Scientist: The nanobody covers a mostly helical surface, part acidic and part hydrophobic, on the Vibrio pEK499-p136 HEPN domain-containing protein.

Target: MDSEGMEALAVSKSNVSTIVWATLCLEQKMERVLTDFFFGKFCGFDPKRHLFEKELLESSAMQFSFKKKLVQKVCVEHQGLSGKKSSKLQGALKRVMEVRNAFAHGQMTLDAKDGVVLNFYSGEHKKFRLNEKFWLNVEADFQTAEELLSEIIT

Starting nanobody: QVQLVETGGGLVQPGGSLRLSCTASGFKFSYYAMNWVRQAPGKGLEWLSSIGMSNTKTTYADSVKGRFTISRDNAKNTLYLQMNSLQPDDTAVYFCARSNGMYQYGPIDYWGQGTQVTVSS

Colleague: All structures and binding changes here come from computation, not experiment. Numbering is sequential along each chain, without an antibody scheme, and each step mutates the nanobody's running best.

Scientist: In CDR3, Y103 rests on target T18. What does Y103→T do?

Colleague: It is predicted to impair binding. Threonine still meets T18, but probably covers less surface than the ring.

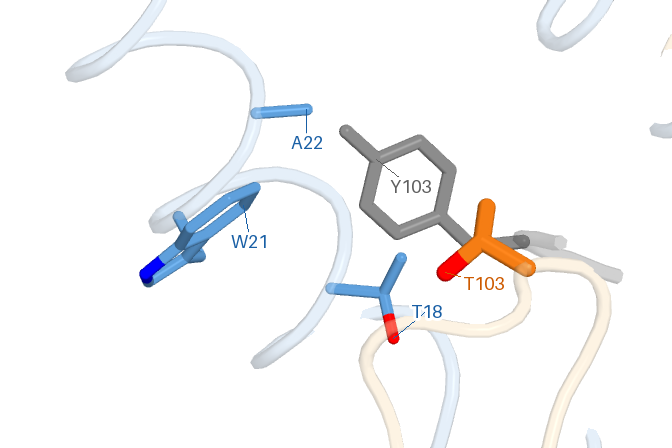
Y103→T near target T18, W21 and A22, with the old side chain gray, the new orange and target residues blue. The close-ups each come from a single predicted structure, whose polar contacts are dashed; the text follows the consensus of the predictions, so the two can differ.

Scientist: And M53→S with G101→T? M53 in CDR2 lies against target W135, L136 and E139, while G101 grazes target N15.

Colleague: The calculation strongly disfavors the pair. No reliable pose emerges, so contacts cannot explain why.

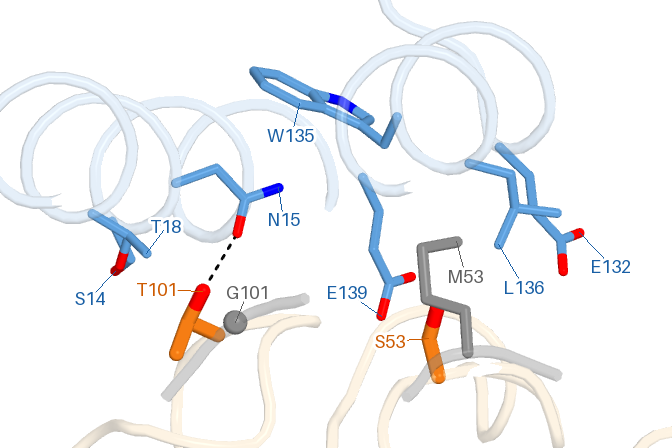
M53→S and G101→T near target N15, W135, L136 and E139.

Scientist: What about S54→F with N100→G? S54 skims target L136 and E139, and N100's backbone hydrogen-bonds to target S14.

Colleague: Predicted affinity is much lower, and the placement is uncertain. A crowding ring or a floppier CDR3 could be responsible.

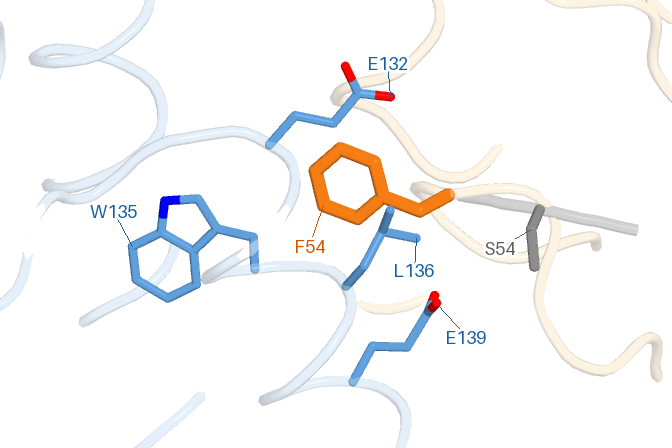
S54→F, laid onto the earlier pose, near target L136 and E139.

Scientist: How does M53→W fare, on the patch around target W135 and L136?

Colleague: It is inferior by the score. Tryptophan contacts target E132, W135 and L136 and hydrogen-bonds to E139, but the nanobody shifts, perhaps to accommodate its bulk.

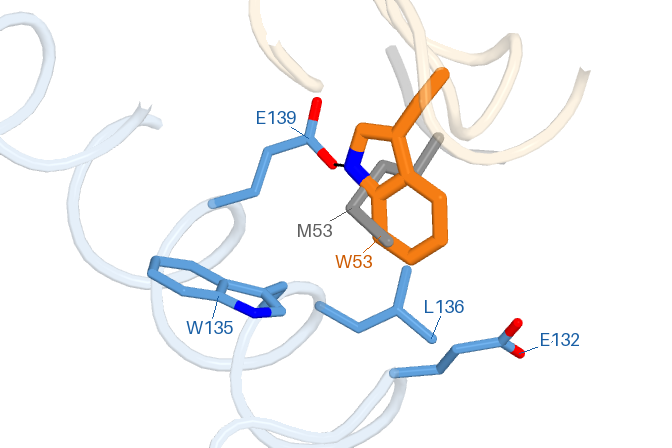
M53→W near target E132, W135, L136 and E139.

Scientist: K28 in CDR1 touches target E7 and forms a salt bridge with E4, while G52 brushes target E139. What of K28→V with G52→D?

Colleague: They are expected to hurt badly, and no dependable pose results. Removing a positive charge and adding a negative one plausibly suits this acidic surface poorly.

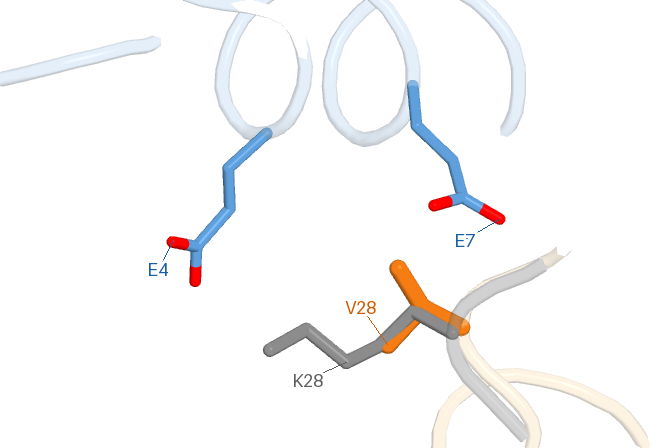
K28→V, laid onto the earlier pose, near target E4 and E7.

Scientist: Take M53→G with K57→L. The methionine covers target W135, L136 and E139, and the lysine leans on target Q143.

Colleague: Predicted affinity is about the same, so the start remains the running best. In a shifted pose, G53 only grazes target L136 while L57 meets E139 and Q143, possibly offsetting the lost packing.

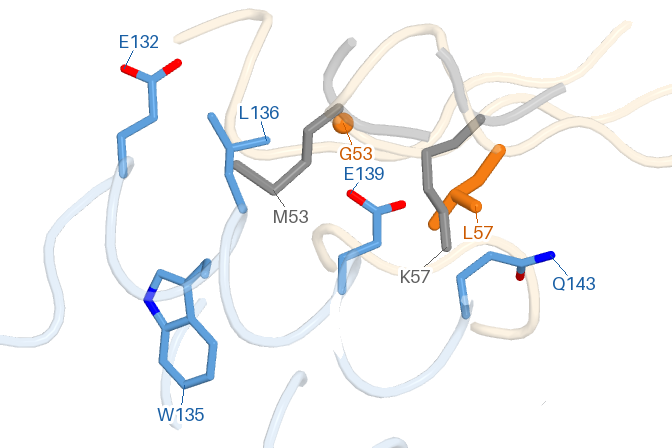
M53→G and K57→L near target W135, L136, E139 and Q143.

Scientist: And K57→S alone, at that contact with target Q143?

Colleague: The calculation favors it, and it joins the running best. Serine hydrogen-bonds to Q143, suggesting that a short hydroxyl suits that amide. Elsewhere, K28 loses its salt bridge to target E4.

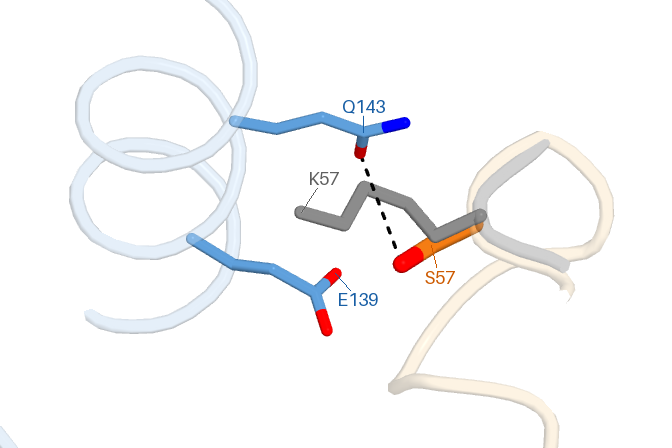
K57→S near target E139 and Q143.

Scientist: G52 scarcely reaches target E139. What happens with G52→H?

Colleague: It is predicted to impair binding severely. Histidine touches and hydrogen-bonds to E139, but the backbone of binder M53 loses its own bond there. Glycine may leave room for the loop to approach closely.

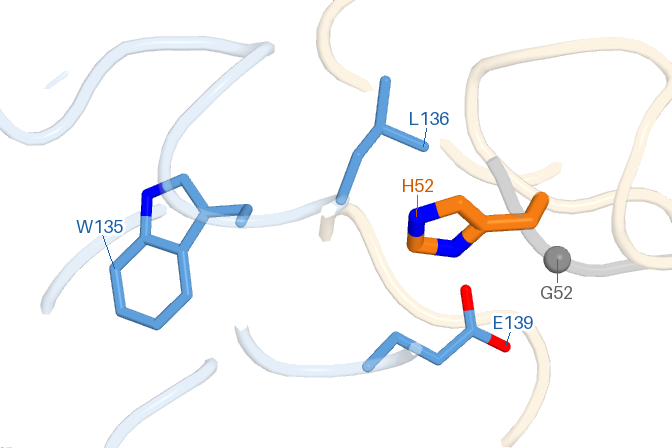
G52→H near target W135, L136 and E139.

Scientist: Suppose G52→L, beside target E139, comes with S57→T, where serine bonds to target Q143?

Colleague: That step is expected to hurt. Leucine lies against E139, and threonine bonds to E139 instead of Q143. Either crowding or the changed partner could matter.

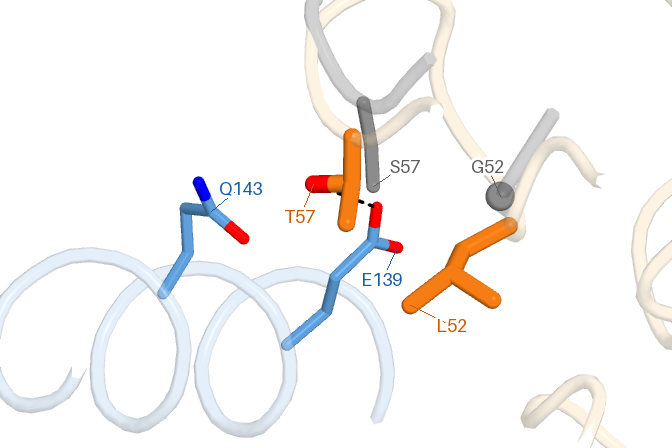
S57→T and G52→L near target E139 and Q143.

Scientist: What about R98→P with Y103→K? R98 has no lasting target contact, and Y103 sits on target T18.

Colleague: The pair is far inferior by the score, with no trustworthy pose. Proline might distort the base of CDR3, though the lost aromatic ring may also contribute.

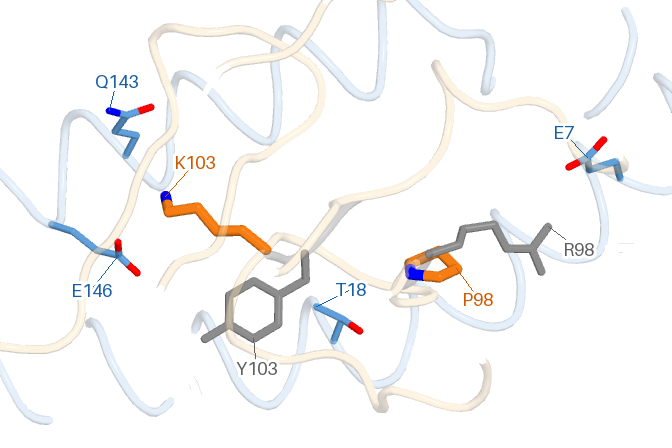
Y103→K and R98→P with target E7, T18, Q143 and E146.

Scientist: And S54→V, where serine lightly touches target L136 and E139?

Colleague: Predicted affinity is lower. Valine touches them just as lightly, and K28 regains its salt bridge to target E4, so the contacts leave this unexplained.

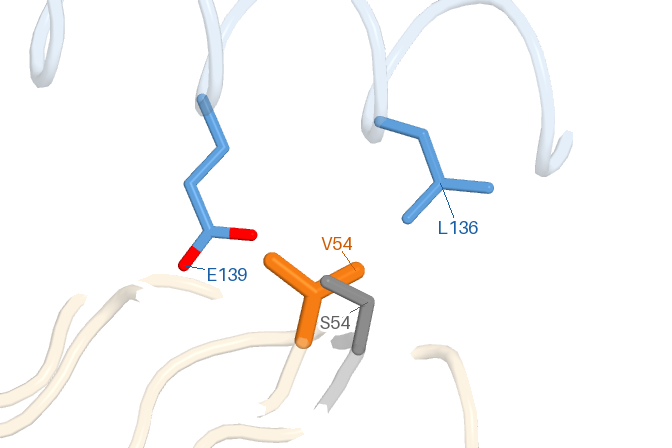
S54→V near target L136 and E139.

Scientist: S30 grazes target E132, and Y103 meets target T18. How do S30→D and Y103→H fare?

Colleague: They are heavily disfavored by the calculation, leaving the pose unresolved. Aspartate might repel E132, and histidine might pack less well than tyrosine.

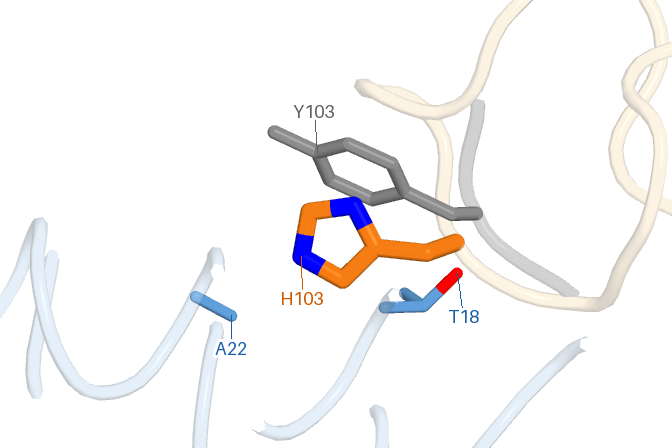
Y103→H near target T18 and A22.

Scientist: Consider Y31→H with S54→Y. Y31 lies on target V11 and E132, and S54 borders target L136 and E139.

Colleague: Predicted affinity is far lower, without a credible placement. Weaker CDR1 packing and CDR2 crowding are both possible causes.

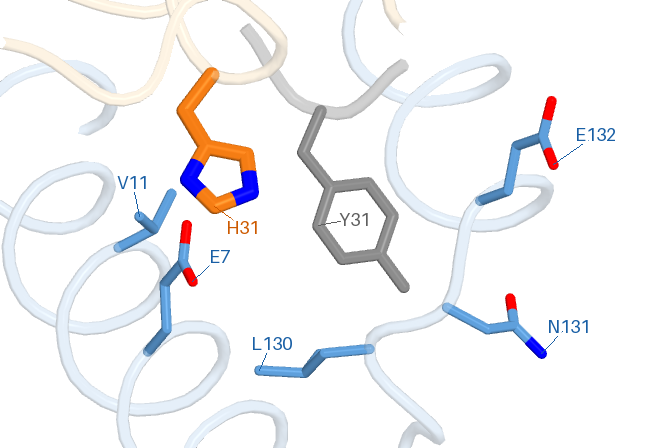
Y31→H near target E7, V11, N131 and E132.

Scientist: What of M53→L with M102→L? M53 covers target W135, L136 and E139, and M102 covers target N15, W135 and V138.

Colleague: Together they are predicted to improve binding, and both carry forward. L53 keeps methionine's contacts, including the backbone bond to target E139. L102 reaches target I19 and F142, its backbone bonding to N15 and T18. Less flexible hydrophobic side chains may settle more readily, but this step cannot separate the two.

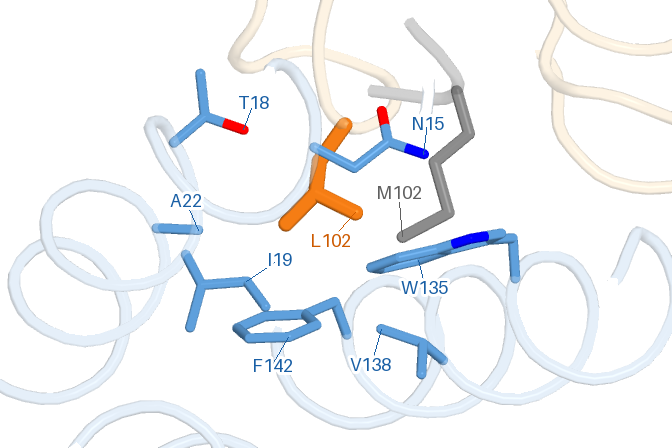
M102→L near target N15, T18, I19 and F142, with the old binder laid onto the new pose.

Scientist: Now L102 touches target I19 and F142, and Y103 touches target E139. And L102→Y with Y103→F?

Colleague: They are expected to hurt greatly. The pose shifts, with Y102 on target V11 and W135, and F103 on T18, I19, A22, E139 and F142. L53 leaves target W135 and L136, and Y31 leaves target V11, losses that may outweigh the new packing.

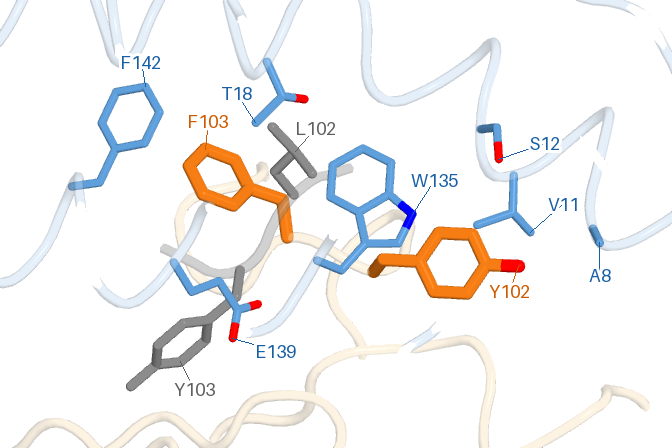
L102→Y and Y103→F near target V11, T18, W135 and F142, with the old binder laid onto the new pose.

Scientist: How about F27→K with Y105→M? F27 brushes target E7, while Y105 rests on target A22 and C25.

Colleague: This pair is superior by the score and enters the running best. The nanobody shifts, K27 forms a salt bridge with target E4, and M105 has no persistent target contact. Charge pairing is a plausible reason, though neither mutation appears alone.

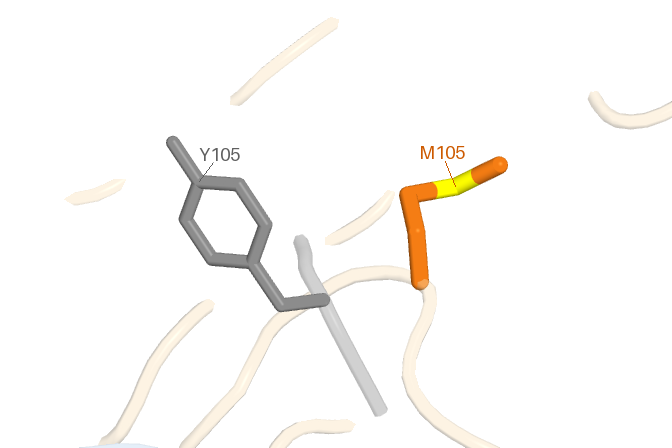
Y105→M, with the old binder laid onto the new pose and no target residue close enough to draw.

Scientist: In that pose, L102 contacts target N15, T18 and W135. What does L102→M do?

Colleague: Predicted binding is essentially unchanged, so leucine stays. Methionine also reaches target V138 and E139, yet either side chain seems adequate. That hints that L53 mattered more in the double leucine step, although the surroundings have since changed.

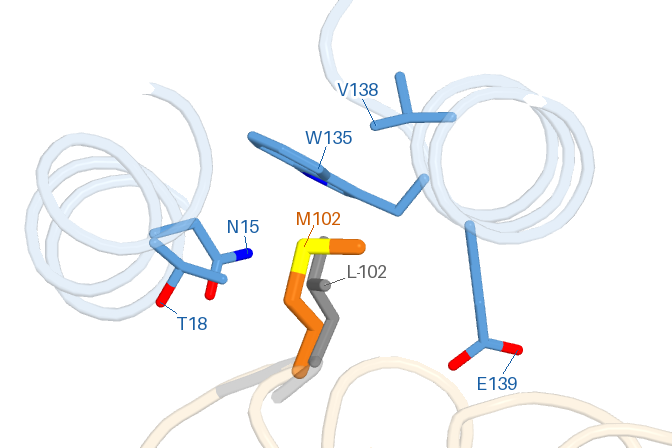
L102→M near target N15, T18, W135, V138 and E139.

Scientist: Which design is best overall?

Colleague: The one carrying F27→K, M53→L, K57→S, M102→L and Y105→M. Its predicted affinity is far higher than the start's, and its interface is modelled confidently.

Final nanobody: QVQLVETGGGLVQPGGSLRLSCTASGKKFSYYAMNWVRQAPGKGLEWLSSIGLSNTSTTYADSVKGRFTISRDNAKNTLYLQMNSLQPDDTAVYFCARSNGLYQMGPIDYWGQGTQVTVSS

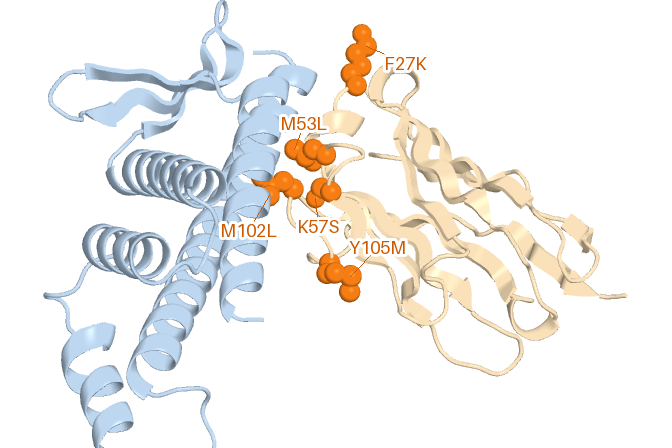
The final complex, with the target pale blue, the binder pale orange and side chains that differ from the start as orange spheres.

Scientist: So what does this target want from a binder?

Colleague: The predictions favor positive side chains by target E4 and E7, supplied by binder K27, K28 and R98, with the rings of binder Y31 and Y32 over target V11. They favor medium hydrophobic residues around target W135: leucine at binder position 53, and leucine or methionine at 102, their backbones bonding to target E139 and N15 respectively. On the binder, serine is preferred to lysine at 57, and tyrosine to threonine at 103, where it covers target T18 and W21.

They argue against enlarging binder G52 or S54, or placing tryptophan at 53. Less certainly, since those mutations come in pairs, they disfavor acidic residues facing target E132 or E139, proline at binder position 98 and a bulky ring at 102.